Client: This site mixes greasy methionines, a valine and a phenylalanine with exposed backbone, lysines and aspartates. How does a minibinder cover the grease while satisfying the polar groups? The target is an FAD/FMN-containing dehydrogenase from Chromatiaceae.

Target sequence: MPSSFTLLPLMLPALAGTAELQVGDTAPALSLNDQHDTARTTLSVSRFLLFSADKDGSNLADAVLEGQTGETMEQAGIAYVADISAMPAMVTKMFAMPKLRKRPYPVLLGRAAEDTMNLPRQAGQVTVIELNGESVASIAFMSDVSALRARLGLTA

Starting binder: MIKAVYYYEDYIRIDFEEDGENYILEYPPDYDYDDDYDGYLYYPEDDTWYEFDGDSNPEPVETQ

Folding the sequences together gives this model.
Amino acid sequence: MPSSFTLLPLMLPALAGTAELQVGDTAPALSLNDQHDTARTTLSVSRFLLFSADKDGSNLADAVLEGQTGETMEQAGIAYVADISAMPAMVTKMFAMPKLRKRPYPVLLGRAAEDTMNLPRQAGQVTVIELNGESVASIAFMSDVSALRARLGLTA
Amino acid sequence: MIKAVYYYEDYIRIDFEEDGENYILEYPPDYDYDDDYDGYLYYPEDDTWYEFDGDSNPEPVETQ
Repeated sequence: MPSSFTLLPLMLPALAGTAELQVGDTAPALSLNDQHDTARTTLSVSRFLLFSADKDGSNLADAVLEGQTGETMEQAGIAYVADISAMPAMVTKMFAMPKLRKRPYPVLLGRAAEDTMNLPRQAGQVTVIELNGESVASIAFMSDVSALRARLGLTA
Repeated sequence: MIKAVYYYEDYIRIDFEEDGENYILEYPPDYDYDDDYDGYLYYPEDDTWYEFDGDSNPEPVETQ
């Protein structure tokens, strides 16, 4: 039995469309409304894109971004995207939007599952996408508020 | 579509239909607080209760 058939994994060229974001990919270009229904884009983000997809991740991001405004986040090169698409529309309208409007910084909202489906996520964590010019330099999942603040360069 | 609203001493319950599914929302009467708000949302799709703080995707209730 000297001959063997080895099944090599099919290597596809660069993932596109619905493929999950990976290190080395083009920086994500999301166009989303914020909590004030203002159109926002991630095209101008220079350092970090933060992403949360559940309650614990959102609470971590809120703690990390405490004290920030839209202006200070822009100056720091940071944007924040939150997936809220798992909420029924009635709950989003009655509960989520009023509370999100109290945040002093823009929260770019994924209202449909397709809006953020290519962003990696881990339950209870914040996705930290580090950018290097037009490409993704690193992707991390973090849940330590102090460590994430330090990584972002946010000093109290 | 809201189907029923129940007022209890400790919480308000709303039964509502969305996309042919029957959801249940339970939240405290002091919902308008800015800080910690803990409510419960029943998703018929997986027959599971979730916790939410009002402005984020809910998480499954711990069963133990």

Consultant: All structures and binding effects here come from a prediction model, not from laboratory measurement. Initially, the binder's strands cover target Pro88, Met90, Val91 and Phe95, while its loop around Asn57 meets exposed target backbone.

Client: In the model, does the binder mutant Tyr27→Phe + Asp53→Ile + Asn57→Pro tighten or loosen the complex?

Consultant: It loosens the modelled complex. Phe27 adds contact with target Met94, but Ile53 lets go of target Lys55 and Lys99. Pro57 loses asparagine's hydrogen bonds to the backbone of target Ala53, Asp83, Ser85 and Ala86. Proline cannot donate such bonds, which probably contributes.

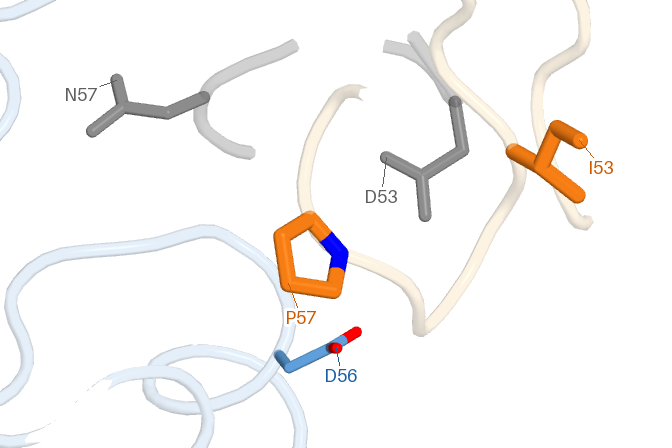
Asn57→Pro and Asp53→Ile near target Asp56, with old side chains gray, new ones orange and target residues blue. In every panel, a dashed line is a polar contact in that particular model; some don't hold up in repeat predictions, and the text doesn't count them.

Client: Does Glu18→Ile + Asn57→Tyr bind more tightly than the running best?

Consultant: No, predicted binding is far weaker, with no reliable placement of the binder. Glu18 normally hydrogen-bonds to the backbone of target Ala89 and Met90, which isoleucine's side chain cannot do. Tyrosine is probably too large to reproduce Asn57's bonds. Either loss could be responsible.

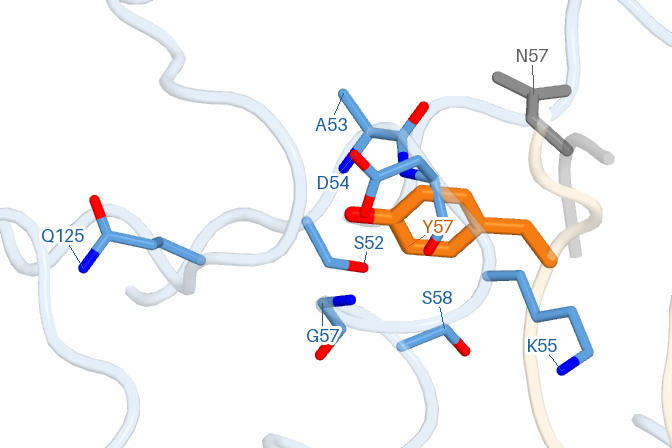
Asn57→Tyr, overlaid on the earlier pose, near target Ala53, Asp54 and Lys55.

Client: What does Glu51→Tyr + Asp53→Glu do to binding?

Consultant: It greatly weakens predicted binding, leaving the arrangement uncertain. Glu51, on a strand, only grazes target Lys55, while Asp53 rests against it. Losing a charge or lengthening the loop side chain might disturb that fit.

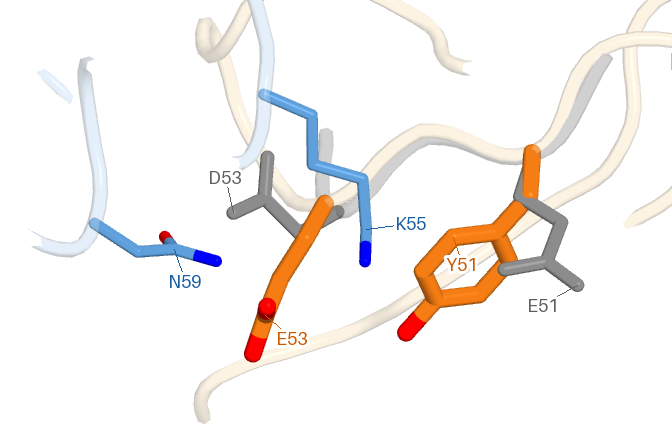
Asp53→Glu and Glu51→Tyr, overlaid on the earlier pose, near target Lys55 and Asn59.

Client: Does Leu25→Ile + Ser56→Glu + Asn57→Asp raise, lower or preserve binding?

Consultant: It lowers predicted binding sharply, and no dependable complex emerges. Leu25 ordinarily touches target Phe95, and Ser56 skims the surface. Asp57 lacks asparagine's donor group, and both new acids would sit near target aspartates, a plausible source of repulsion.

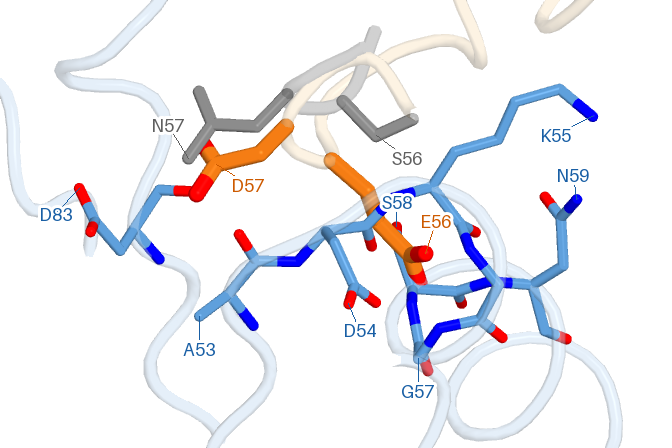
Asn57→Asp and Ser56→Glu, overlaid on the earlier pose, near target Asp54, Asp56 and Asp83.

Client: Is Ile12→Thr + Asp53→Asn a stronger binder than the running best?

Consultant: Yes, it is predicted to be stronger and becomes the running best. Asn53 keeps its contacts with target Lys55 and Lys99 and adds a hydrogen bond to target Asn59. Binder Phe52 also reaches target Met87. Position 12 makes no lasting contact either way, so the amide is the likelier contributor.

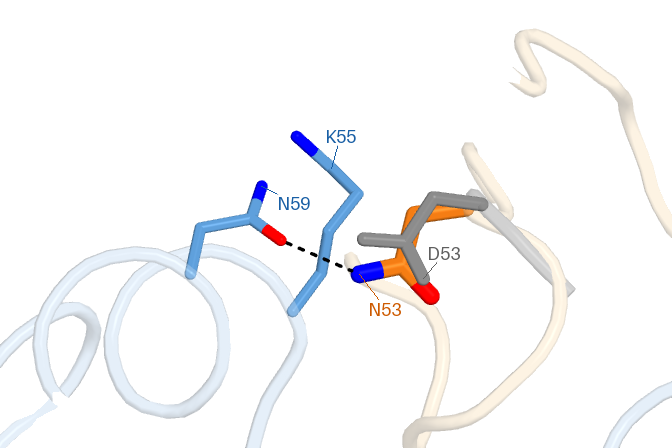
Asp53→Asn beside target Lys55 and Asn59.

Client: Does Thr12→Ile + Leu41→Ile tighten or loosen the modelled complex?

Consultant: Neither; it is essentially unchanged, so the running best stays. Ile41, on a strand, keeps target Val91 and adds Pro88, while binder Phe16 and Phe52 each give up some packing. Restoring Ile12 at no apparent cost also suggests that Asn53 explains the previous gain.

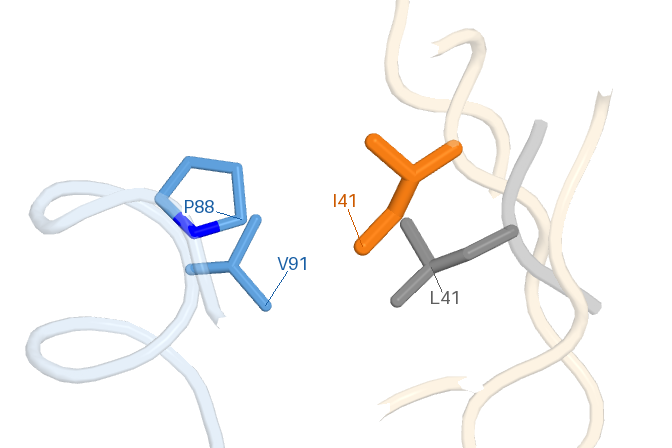
Leu41→Ile beside target Pro88 and Val91.

Client: Does Tyr33→Phe + Leu41→Thr + Asn53→Asp bind more tightly than the running best?

Consultant: No, computed binding is much weaker, and the binder's position is unresolved. Tyr33, which lies against target Lys102, loses its hydroxyl. Thr41 offers target Val91 less hydrocarbon, and Asp53 removes the amide that bonds to target Asn59. Their effects cannot be separated.

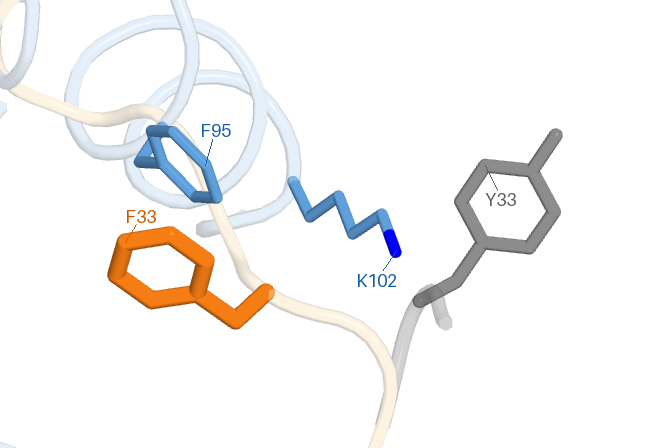
Tyr33→Phe, overlaid on the earlier pose, near target Phe95 and Lys102.

Client: What does Asp32→Ser + Asp47→Asn + Glu59→Asp do to binding?

Consultant: It strengthens predicted binding, and all three carry forward. Positions 32 and 47 stay off the target. Asp59 keeps hydrogen bonds to the backbone of target Lys55 and Asp56, but loses the salt bridge to Lys55. Binder Tyr33 gains target Phe95, and Leu41 gains target Pro88. That packing, or less negative charge, may help.

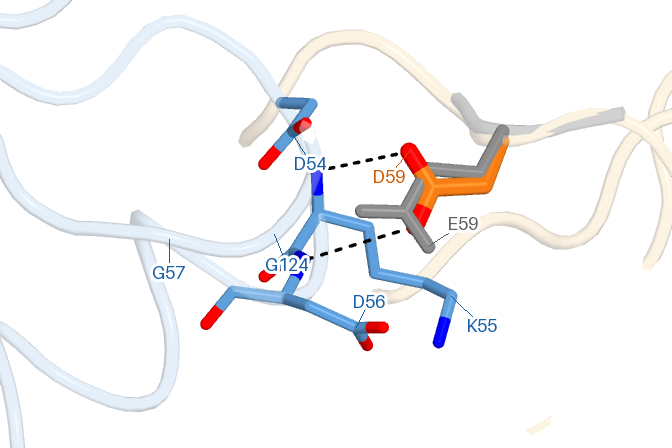
Glu59→Asp beside target Asp54, Lys55 and Asp56.

Client: Does Tyr31→Trp + Ser56→Tyr raise, lower or preserve binding?

Consultant: It lowers predicted binding substantially. Trp31 keeps target Phe95 and adds Lys99. Tyr56 goes well beyond serine's light touch, packing against target Ile84 and Leu100 and hydrogen-bonding to Asp62 and Tyr80. These richer contacts do not explain the decline, though the bulk might strain the binder's loops.

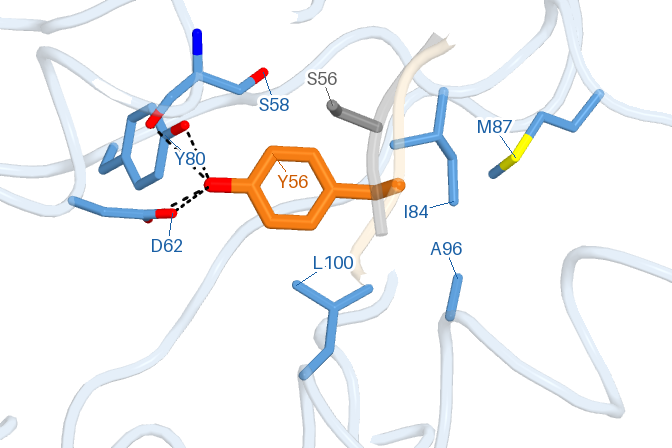
Ser56→Tyr among target Asp62, Tyr80, Ile84 and Leu100.

Client: Is Phe16→Leu + Glu18→Asp + Asp19→Ser a stronger binder than the running best?

Consultant: No, it is predicted to be far weaker, without a trustworthy docking. Phe16 normally spans target Pro88, Met90 and Val91. Leucine may cover less of them, and Asp18 may fall short of the backbone that glutamate reaches. Asp19 has no lasting contact to lose.

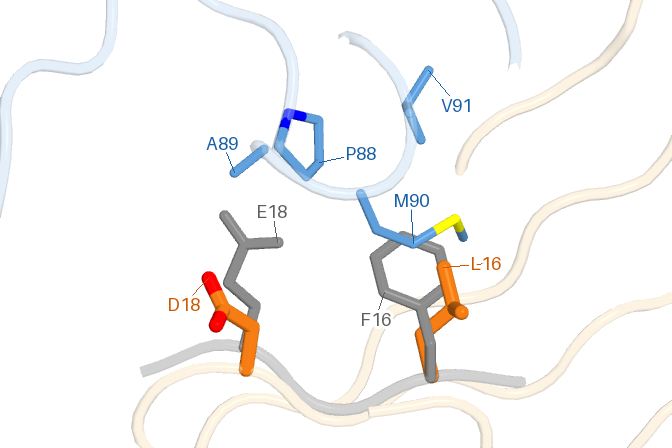
Glu18→Asp and Phe16→Leu, overlaid on the earlier pose, near target Pro88, Ala89, Met90 and Val91.

Client: In the model, does Glu21→Lys + Gly39→Leu + Pro44→Glu tighten or loosen the complex?

Consultant: It tightens the modelled complex, making this the running best. Leu39 puts a hydrophobic side chain against target Phe95 where glycine offers none, although some packing elsewhere disappears. Positions 21 and 44 stay clear of the target. Leucine is the natural explanation, but no mutant isolates it.

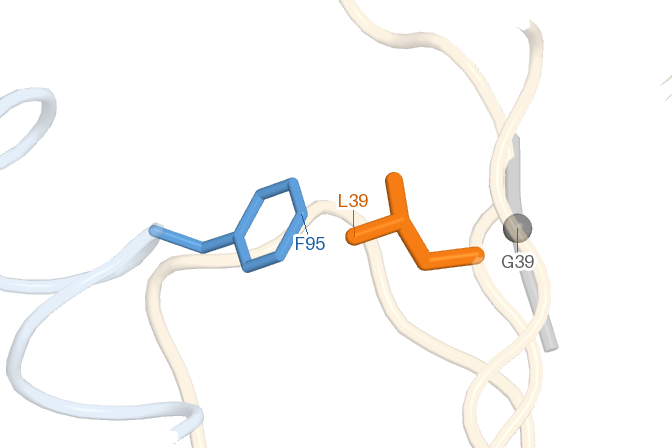
Gly39→Leu beside target Phe95.

Client: Does Leu39→Trp + Glu51→Lys + Asp59→Trp bind more tightly than the running best?

Consultant: No, expected binding is far weaker. Trp39 still touches target Phe95, and Trp59 still touches target Lys55. However, Lys51 forfeits the salt bridge that Glu51 now makes with that lysine, and binder Asn53 loses its bond to target Asn59. Those polar losses plausibly contribute.

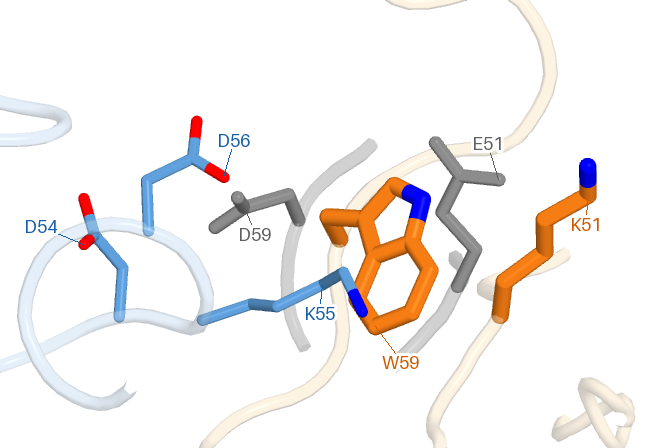
Asp59→Trp and Glu51→Lys near target Asp54, Lys55 and Asp56.

Client: What does Tyr27→Leu + Asp55→Val + Asp59→Asn do to binding?

Consultant: It weakens predicted binding. Leu27 keeps target Phe95 but loses Met94. Val55 packs against target Ala96, Lys99 and Leu100 but cannot form aspartate's salt bridge with Arg103, and Asn59 only brushes target Lys55. Removing acids near target Asp54, Asp56 and Asp62 apparently fails to compensate.

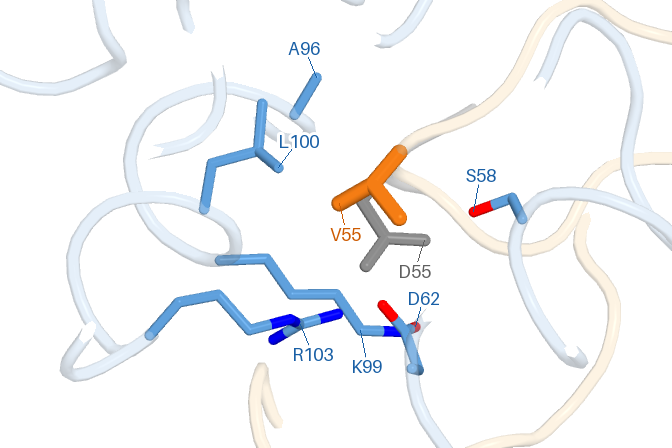
Asp55→Val among target Asp62, Ala96, Lys99, Leu100 and Arg103.

Client: Does Tyr31→Leu + Asp34→Gln + Asp59→Tyr raise, lower or preserve binding?

Consultant: It lowers computed binding greatly. Leu31 leaves target Phe95, Gln34 loses the salt bridge to target Lys102, and neighbouring Tyr33 comes away from target Pro98, Lys99 and Lys102. Tyr59 gains a hydrogen bond to target Lys55, but the other loop's loosened grip seems to outweigh it.

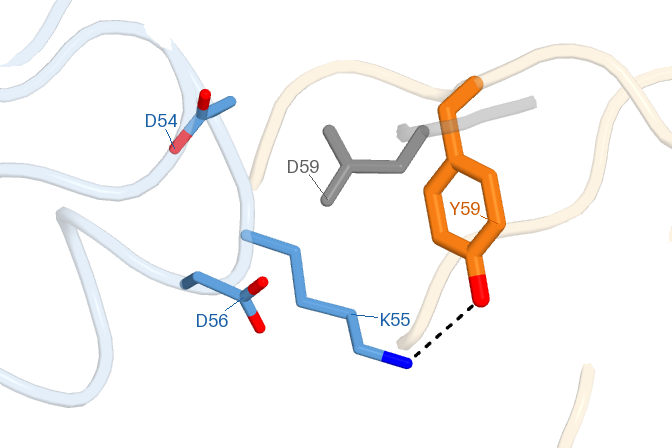
Asp59→Tyr near target Asp54, Lys55 and Asp56.

Client: Is Tyr33→Asp + Asp59→Glu a stronger binder than the running best?

Consultant: No, it is predicted to be weaker. Asp33 gains a salt bridge with target Lys102, but gives up tyrosine's packing on Phe95 and Lys99 and its hydrogen bond to the Met94 backbone. Glu59 gains bonds to target backbone, yet it also reverses part of an earlier improvement, so either substitution may matter.

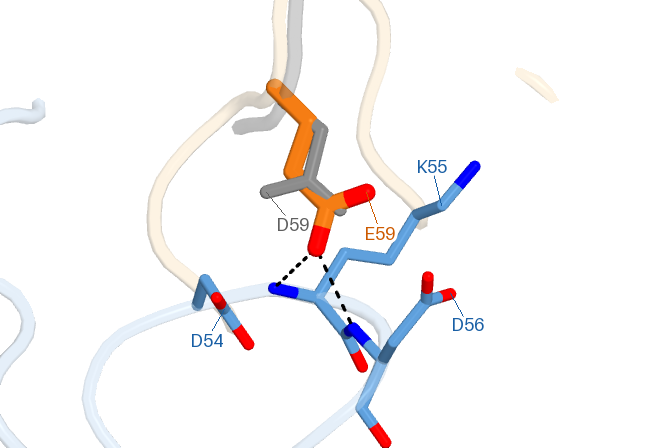
Asp59→Glu beside target Asp54, Lys55 and Asp56.

Client: Does Phe16→Leu + Leu41→Lys + Ser56→Ala tighten or loosen the modelled complex?

Consultant: It loosens the modelled complex severely, leaving no credible binding arrangement. Leu16 shrinks the cover over target Pro88, Met90 and Val91, and Lys41 would put a charge beside Val91. Both seem likelier causes than trimming the lightly engaged Ser56.

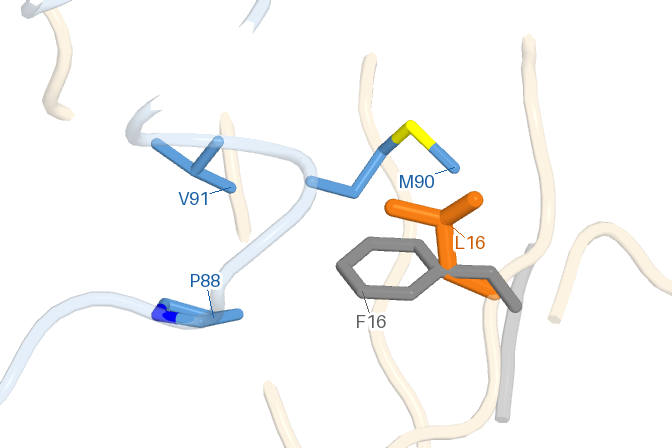
Phe16→Leu, overlaid on the earlier pose, near target Pro88, Met90 and Val91.

Client: Which design comes out best overall?

Consultant: The one carrying Ile12→Thr + Glu21→Lys + Asp32→Ser + Gly39→Leu + Pro44→Glu + Asp47→Asn + Asp53→Asn + Glu59→Asp. Its predicted binding is far better than the start's, and its interface is confidently modelled.

Its sequence: MIKAVYYYEDYTRIDFEEDGKNYILEYPPDYSYDDDYDLYLYYEEDNTWYEFNGDSNPDPVETQ

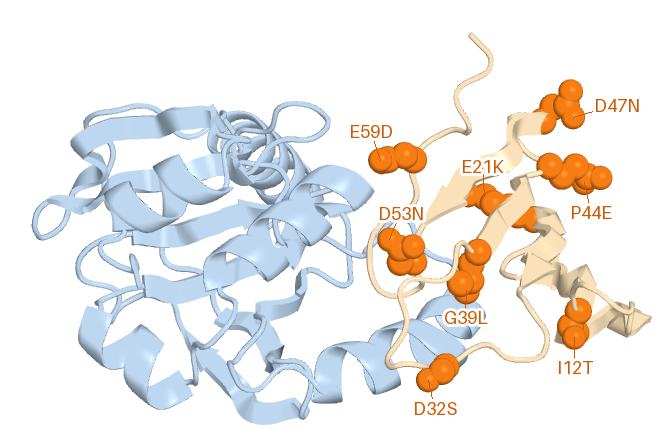
The whole final complex, with the target pale blue, the binder pale orange and side chains differing from the start as orange spheres.

Client: So what does this target want from a binder?

Consultant: The predictions favor hydrophobic cover with well-fitted polar groups around it. Binder Phe16, Phe52 and leucine or isoleucine at 41 cover the target's Met87 to Val91 stretch. Leu25, Tyr27, Tyr31, Tyr33 and Leu39 surround target Phe95.

They also favor Glu18 and Asn57 for bonding to target backbone, and Asn53 for target Asn59. Binder acids at 34, 36, 51 and 55 pair with target Lys102, Lys99, Lys55 and Arg103, respectively, and the best design keeps a short aspartate at 59.

The substitutions always come in groups, so individual lessons are inferences. The predictions disfavor replacing Asn57, shrinking the contacting aromatics, polar side chains at 41, bulky ones at 56 or 59, and giving up those salt bridges.